Researcher: The target is a DUF6894 family protein from Methylobacterium, possibly just one domain of it, and the binder is a nanobody.

Target sequence: MPRFFIDTDDGRMTVTDEDGYELANVRAARDLAVRALCEMTQGDPGPADRRALSARVRSADGRTLYSVALTLTGEWWTAPHAA

Starting nanobody: QVQLQESGGGLVQAGGSLRLSCAASGNTSSINNMGWYRQAPGKERELVASITPGGITGYADSVKGRFTISRDNAKNTVYLQMNSLKPEDTAVYYCAASKTFRFPLHSIREEDFDYWGQGTQVTVSS

Predicted complex (target, then binder):
């Protein structure tokens, strides 16, 4: 099986994949990267109204084969301290 | 906060199988990644396998194809199915859990795990 490397960035930490995953093809690697991004959205939303998460699929020779991002953009239509 | 309790360890002949379980209790809503570490006598503790809440898995090269990690989020339990056991697999196996999601799984460091079990002995005789 070919080996693919999936780097991630959650806005606070960038992680470079040095070991990689043996996957059937680049589509499998893309699907894994997207699944991982979706899981990164779980948990504490944090205070910011903008958040960006990203992943990058690299081949064994270091070429970028796929990139994907999720962006949260929120907008208040009332005062956040309304009480 | 969170308590982890391993079970399923024991003595087994080489080539045999064991299934480890780790049940989490307490504030389990704070758990993200879970994993198994092992420590053989005189050696450093090493990651064996880890799993995300959504079921993405990672394995040490020494156990790939022989061990399978899984989890049941409803029961807050993680499992390690160990097949084709070798004497080199003899160790105390520890369950670990983190509060923070980490990916890729092999980039997770031991200090990234917040909760640890007491360990269960696995002995593989030749």
């Amino acid at each position: 099986m070919p080996r693919f490397f999936i780097d991630t960035d959650d806005g606070r930490m960038t992680v470079t994949d040095e070991d990689g995953y043996e996957l059937a093809n680049v589509r499998a690697a893309r699907d894994l990267a997207v699944r991982a991004l979706c899981e990164m959205t779980q948990g504490d939303p944090g205070p910011a109204d903008r958040r960006a998460l990203s992943a990058r699929v690299r081949s064994a020779d270091g070429r970028t084969l796929y990139s994907v991002a999720l962006t949260l953009t929120g907008e208040w239509w009332t005062a956040p301290h309304a009480a | 906060q969170v308590q982890l309790q391993e079970s399923g360890g024991g003595l087994v002949q080489a080539g045999g199988s064991l299934r480890l379980s780790c049940a989490a209790s307490g504030n389990t809503s704070s758990i993200n990644n879970m994993g198994w570490y092992r420590q053989a006598p005189g050696k450093e503790r090493e990651l064996v396998a880890s799993i995300t809440p959504g079921g993405i898995t990672g394995y040490a090269d020494s156990v790939k194809g022989r061990f399978t990690i899984s989890r049941d989020n409803a029961k807050n339990t993680v499992y390690l199915q160990m097949n084709s056991l070798k004497p080199e697999d003899t160790a105390v196996y520890y369950c670990a859990a983190s509060k923070t999601f980490r990916f890729p799984l092999h980039s997770i460091r031991e200090e990234d795990f917040d909760y640890w079990g007491q360990g269960t002995q696995v002995t593989v005789s030749s």

Where is the site?

Modeller: It spans a helical face bearing Leu32, Arg35, Ala36, Glu39 and Met40, strand residues including Ile6, Thr8, Met13 and Val15, and a loop carrying Asp17, Asp19 and Tyr21. The nanobody meets it mainly through its CDR2 and CDR3 loops. Numbering runs sequentially along each chain, without an antibody scheme. Every structure and outcome here is predicted, and none is measured.

Researcher: Each candidate is built on the best design so far, the reference, and all substitutions are in the nanobody. I claim that Gly54Asp, in CDR2, leaves predicted binding about equal. True or false?

Modeller: False; it is predicted to bind worse. Gly54 hydrogen-bonds through its backbone to the target's Arg35 and Glu39, whereas the candidate has no reliable placement. A side chain may crowd this close approach, and aspartate also brings negative charge near Glu39.

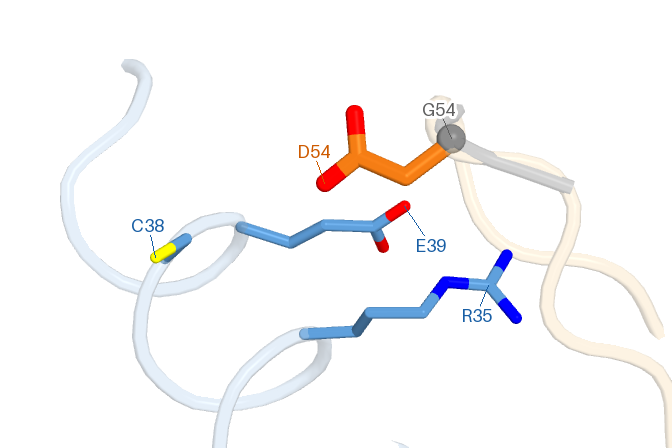
Gly54Asp laid onto the reference pose near target Arg35, Cys38 and Glu39, with the old residue gray, the new orange and the target's blue. The close-ups each come from a single predicted structure, whose polar contacts are dashed; only those that persist from model to model count as bonds in the text.

Researcher: What's the verdict on Leu105Val, in CDR3?

Modeller: Indifferent: no real change is predicted, so leucine stays. Both residues make a backbone hydrogen bond to the target's Tyr21, which suggests leucine's extra length contributes little.

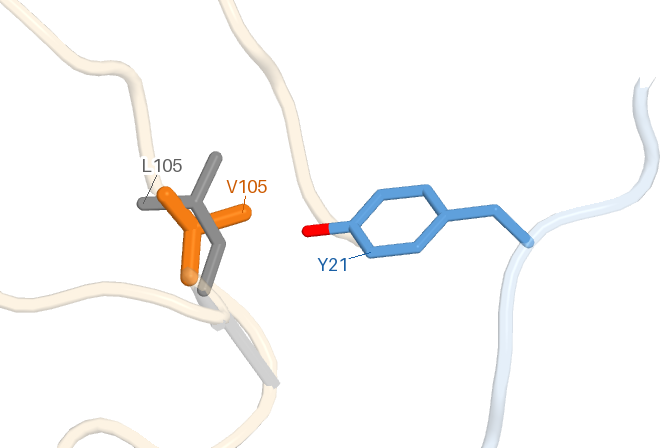
Leu105Val beside target Tyr21.

Researcher: How does Pro104Tyr, next door, compare with the reference?

Modeller: It is expected to bind more weakly. Pro104 rests against the target's Val15, Asp17 and Tyr21, but with tyrosine the pose is uncertain. Proline's compact ring may both fit that surface and hold CDR3 in shape.

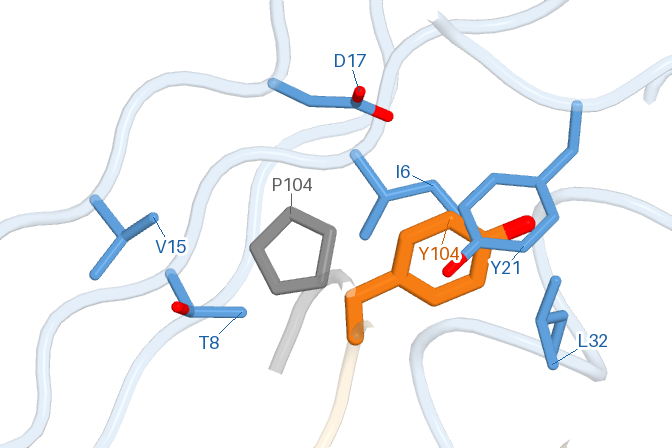
Pro104Tyr laid onto the reference pose, with target Ile6, Thr8, Val15, Asp17, Tyr21 and Leu32.

Researcher: Suppose Phe103Ala and the reference bind about equally in the model. True?

Modeller: False; predicted binding is worse, with no dependable pose. Phe103 in CDR3 nestles among the target's Ile6, Thr8, Tyr21, Leu32 and Ala36, and its backbone hydrogen-bonds to Thr8. Alanine probably leaves this largely nonpolar hollow between strand and helix unfilled.

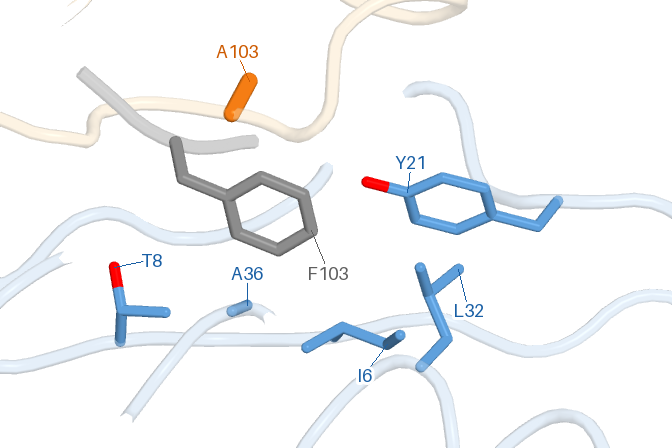
Phe103Ala among target Ile6, Thr8, Tyr21, Leu32 and Ala36.

Researcher: What's the verdict on Gly54Pro, Phe101Leu and Pro104Ala together?

Modeller: Strongly unfavorable: much weaker predicted binding. Besides the glycine and proline already discussed, this replaces a CDR3 ring lying against the target's Glu39 and Met40. No trustworthy pose emerges, and the blame cannot be divided among the substitutions.

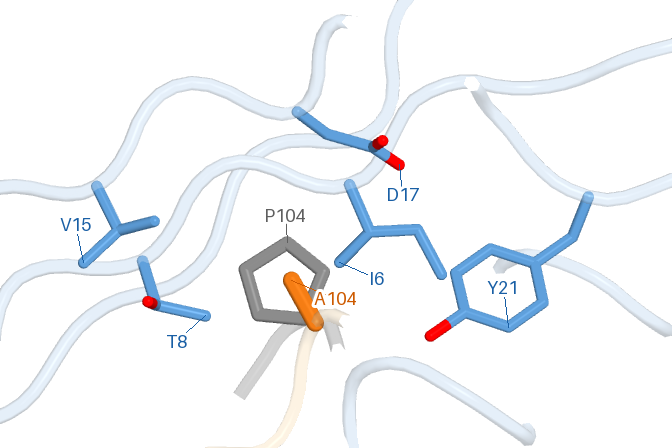
Pro104Ala laid onto the reference pose, with target Ile6, Thr8, Val15, Asp17 and Tyr21.

Researcher: Describe how Gly54His compares.

Modeller: It binds more weakly in the prediction, and its placement is too uncertain to show whether the backbone bonds to the target helix survive. Since histidine is not acidic, the trouble at position 54 likely goes beyond charge, to space or backbone shape.

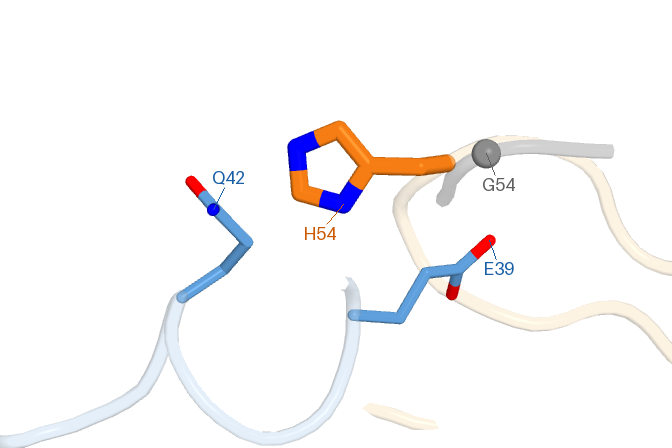
Gly54His near target Glu39 and Gln42.

Researcher: I claim that combining Pro53Ala, Gly54Ile and Phe103Tyr makes no difference to predicted binding.

Modeller: False; it is modelled as worse, without a credible pose. Pro53 only grazes the target's Glu39, and Tyr103 would bring a hydroxyl toward nonpolar surroundings. Losing Gly54 might suffice to explain the result, so neither companion can be judged. The starting design remains the reference.

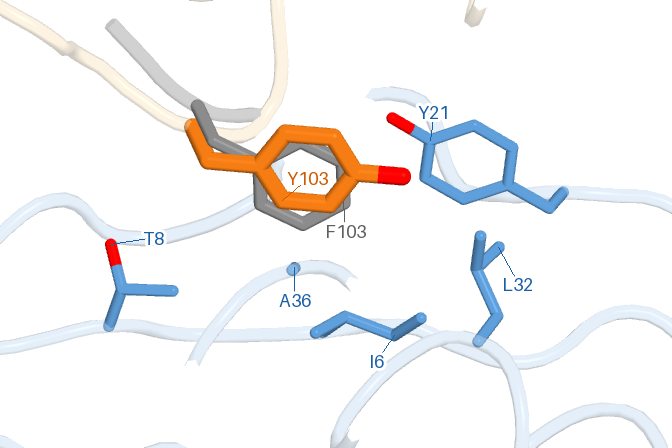
Phe103Tyr among target Ile6, Thr8, Tyr21, Leu32 and Ala36.

Researcher: And the verdict on Pro53Arg, Phe101Tyr and Phe113Trp?

Modeller: Strongly favorable: much tighter predicted binding, so all three enter the reference. Tyr101 keeps phenylalanine's contact with the target's Glu39 and Met40 and adds a hydrogen bond to Glu39, although the nanobody's Gly54 loses its own bond to that glutamate. Arg53 merely brushes target Gln42, and CDR3 position 113 makes no lasting target contact before or after. Tyrosine's hydroxyl is a plausible contributor, but this candidate isolates nothing.

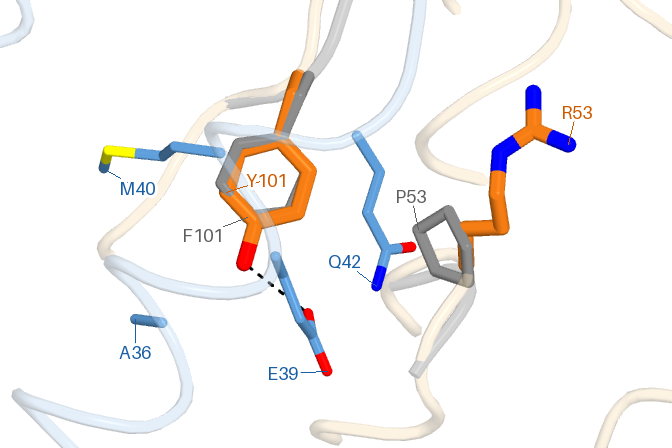
Phe101Tyr and Pro53Arg with target Ala36, Glu39, Met40 and Gln42.

Researcher: How does Ile56Trp, in CDR2, compare with that reference?

Modeller: It is predicted to bind far more weakly. Ile56 fits against the target's Leu32, Arg35, Ala36 and Glu39. Tryptophan misses Ala36 and the pose moves. New contacts form elsewhere, but the nanobody's Gly54 and Phe103 lose their backbone bonds to target Arg35 and Thr8. The ring seems too bulky for this seat.

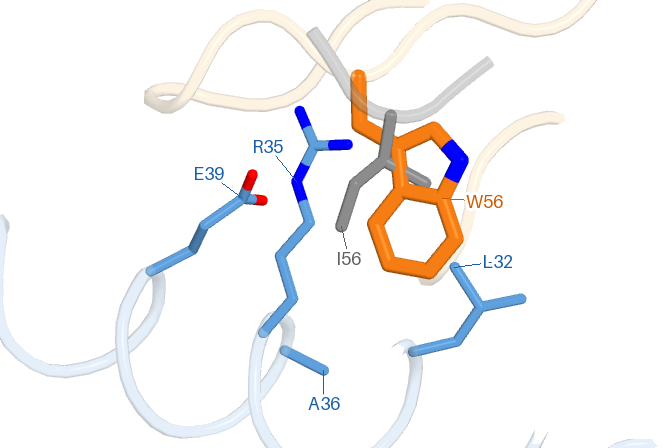
Ile56Trp against target Leu32, Arg35, Ala36 and Glu39.

Researcher: True or false: His106Tyr, in CDR3, matches the reference in predicted binding?

Modeller: False; it is computed to bind worse. In this reference, His106 lies along the target loop at Asp17, Asp19, Gly20 and Tyr21, hydrogen-bonding to Asp17 and the Gly20 backbone. Tyrosine retains only the packing with Asp19 and Tyr21. Histidine's smaller ring, with its nitrogens, apparently suits this acidic loop better.

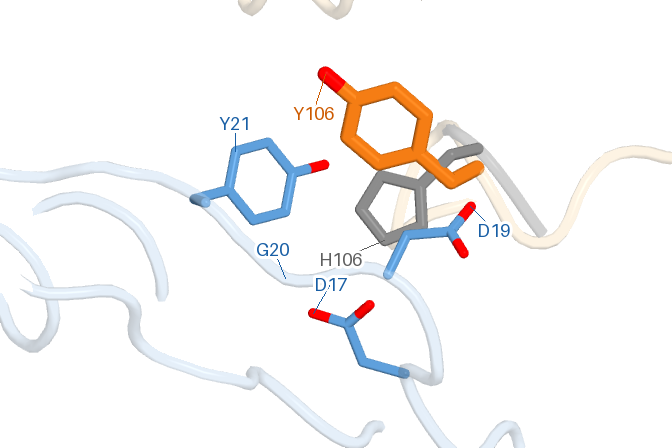
His106Tyr beside target Asp17, Asp19, Gly20 and Tyr21.

Researcher: What's the verdict on Leu105Pro?

Modeller: Favorable: stronger predicted binding, and it becomes the reference. Proline gives up leucine's backbone bond to the target's Tyr21 and only skims that residue, but the nanobody's Thr57 gains a backbone bond to Tyr21 and its Arg102 reaches target Met13. Meanwhile Pro104 leaves target Val15, and His106 loses its bond to target Gly20. These trades don't clearly explain the gain; proline may stiffen CDR3 in a useful shape that leucine and valine do not enforce.

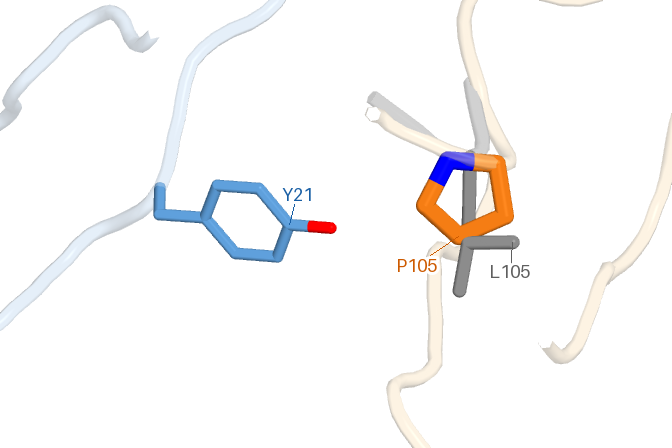
Leu105Pro beside target Tyr21.

Researcher: Describe how Gly55Thr, in CDR2, fares.

Modeller: It binds more weakly in the model. Gly55 has only glancing contact with the target's Arg35 and Glu39. Threonine adds a backbone bond to Glu39, but the nanobody's Gly54 loses its bond to Arg35. A side chain here may distort the turn.

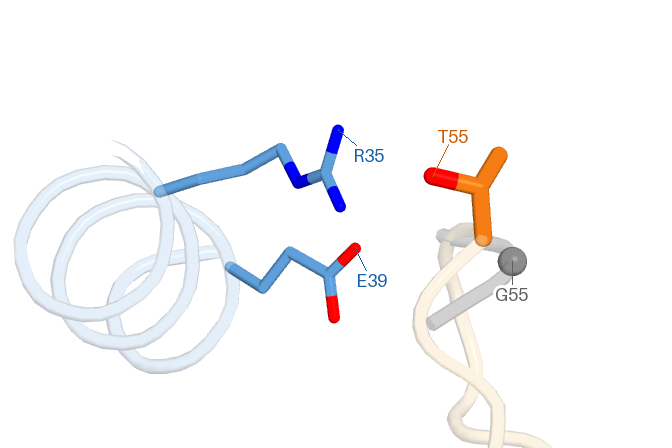
Gly55Thr near target Arg35 and Glu39.

Researcher: I claim that Gly54Leu, Gly55Leu and Arg102Trp together leave predicted binding unchanged.

Modeller: False; it is predicted to be far worse. Leu54 swaps the backbone bond to the target's Arg35 for one to Glu39 and leans on that glutamate, which Leu55 hardly reaches. The nanobody's Ile56 loses contact with target Ala36 and Glu39. Trp102 covers target Val15 as well as Met13. Replacing the glycines is the likelier cause, given their single substitutions, but tryptophan's effect cannot be separated.

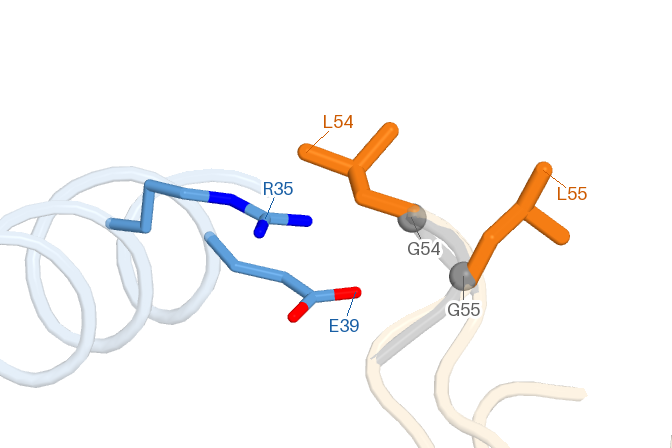
Gly54Leu and Gly55Leu near target Arg35 and Glu39.

Researcher: What's the verdict on Ile56Trp now that the reference carries Pro105?

Modeller: Unfavorable: weaker predicted binding. Of isoleucine's partners on the target helix, tryptophan keeps only Leu32. The nanobody's Thr52 and Gly54 lose their hydrogen bonds to target Glu39 and Arg35. Gains elsewhere, including a salt bridge from framework Lys64 to target Asp19, evidently don't compensate.

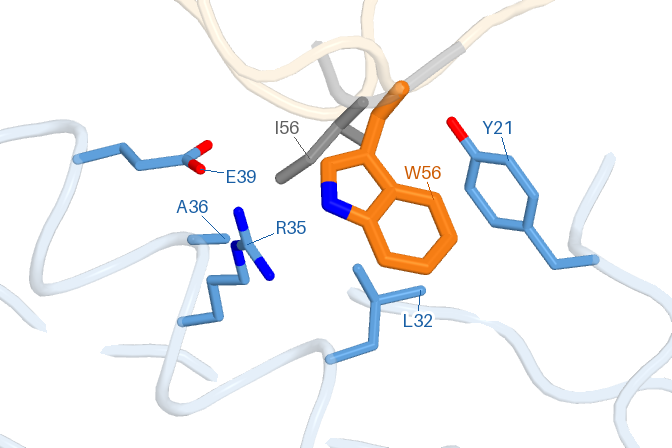
Ile56Trp with target Tyr21, Leu32, Arg35, Ala36 and Glu39.

Researcher: How does Tyr101Thr compare?

Modeller: It is expected to bind more weakly. Threonine still touches the target's Glu39 and Met40 but lacks the hydrogen bond to Glu39, and the nanobody's Ile56 slips off target Ala36. A hydroxyl alone seems insufficient without the ring's reach.

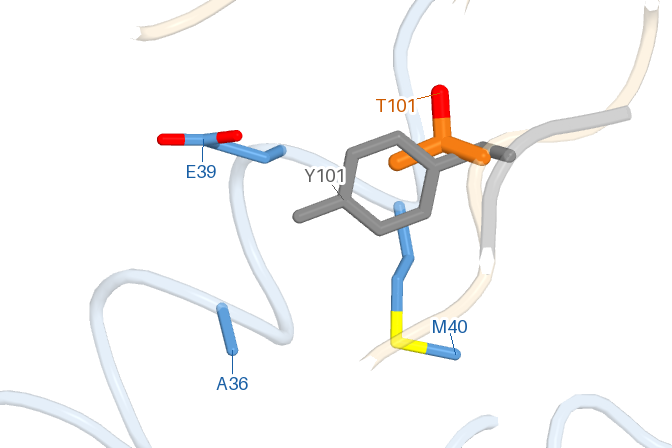
Tyr101Thr near target Ala36, Glu39 and Met40.

Researcher: True or false: Ile56Leu, Tyr101Phe and Pro105Asp together are predicted to equal the reference?

Modeller: False; modelled binding is much worse, and the pose changes. Leu56 keeps the target's Leu32 and Arg35 but loses Ala36 and Glu39. Phe101 picks up Ala36 but cannot make tyrosine's bond to Glu39. Asp105, like proline, scarcely meets target Tyr21, while the nanobody's Thr57 loses its bond there. Any of these substitutions could contribute.

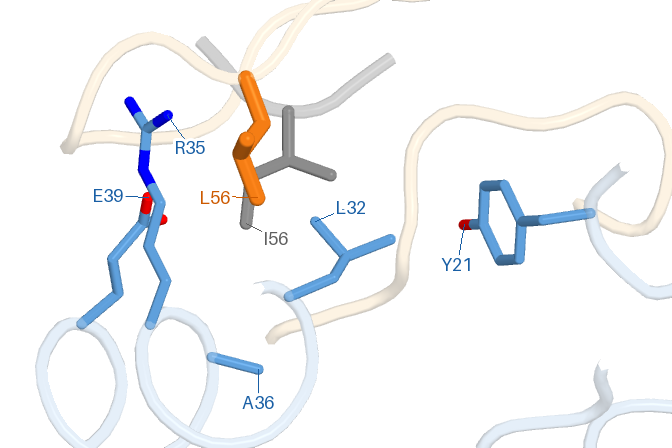
Ile56Leu with target Tyr21, Leu32, Arg35, Ala36 and Glu39.

Researcher: What's the verdict on Arg102Ile, in CDR3?

Modeller: Favorable: stronger predicted binding, so it is carried forward. Arginine contacts the target's Met13, whereas isoleucine covers both Met13 and Val15, and the nanobody's His106 regains packing with target Asp17 and Gly20. A nonpolar side chain plausibly suits this greasy strand surface better than a charged one.

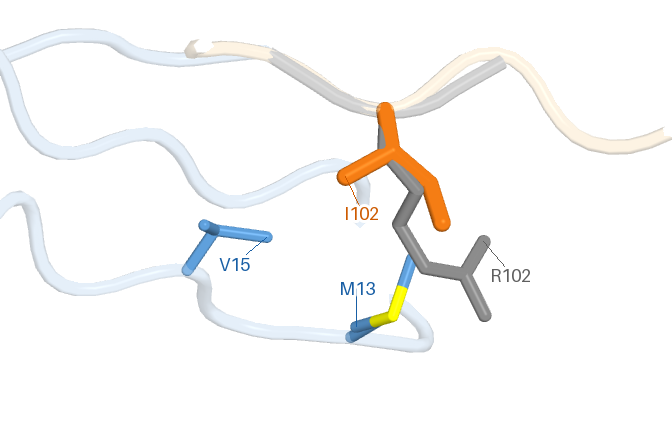
Arg102Ile against target Met13 and Val15.

Researcher: Describe how Tyr101Asp compares.

Modeller: It is predicted to bind far more weakly. Aspartate keeps contact with the target's Met40 but loses both the packing and the hydrogen bond with Glu39, and the nanobody shifts. Its short, negative side chain probably repels the glutamate that tyrosine engages.

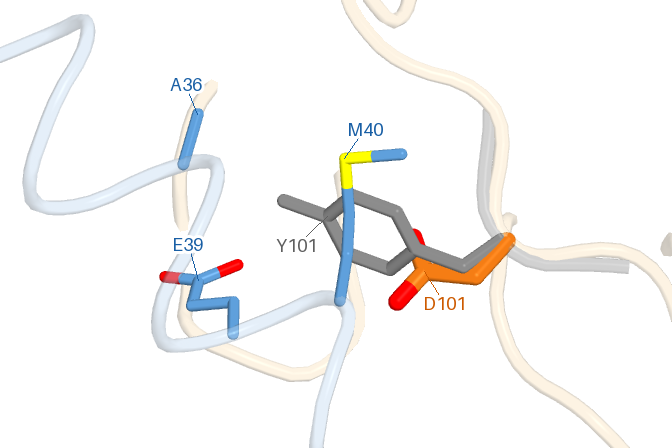
Tyr101Asp near target Ala36, Glu39 and Met40.

Researcher: Which design is best overall?

Modeller: The one carrying Pro53Arg, Phe101Tyr, Arg102Ile, Leu105Pro and Phe113Trp. It is predicted to bind far better than the start, with a confidently modelled interface.

Final nanobody: QVQLQESGGGLVQAGGSLRLSCAASGNTSSINNMGWYRQAPGKERELVASITRGGITGYADSVKGRFTISRDNAKNTVYLQMNSLKPEDTAVYYCAASKTYIFPPHSIREEDWDYWGQGTQVTVSS

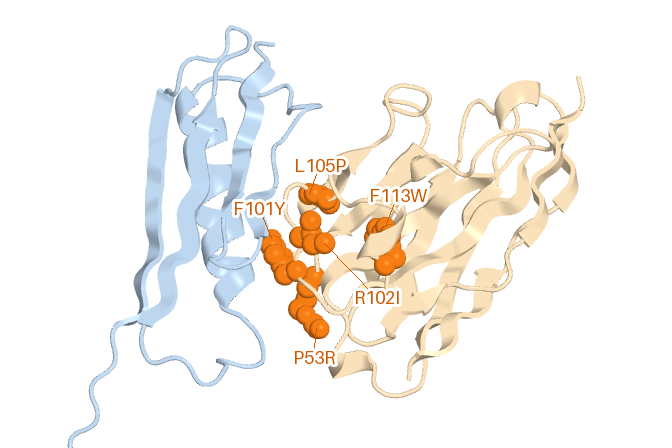
The final complex, with the target pale blue, the nanobody pale orange and side chains that differ from the start as orange spheres.

Researcher: So what does this target want from a binder?

Modeller: In CDR2, the predictions favor glycines at 54 and 55 and a compact Ile56 against the target helix. Thr52 hydrogen-bonds to target Glu39, while the backbones of Gly54 and Thr57 bond to target Arg35 and Tyr21.

In CDR3, they favor Tyr101 reaching target Glu39 and Met40, a nonpolar Ile102 over Met13 and Val15, and Phe103 filling the hollow between strand and helix. Prolines at 104 and 105 probably shape the loop, and His106 supplies hydrogen bonding at target Asp17. The separate value of the nanobody's Arg53 and Trp113 is unknown.

They disfavor replacing either glycine, bulky rings at 56 or 104, tyrosine at 106, trimming Phe103 to alanine, and short side chains at 101, especially an acidic one.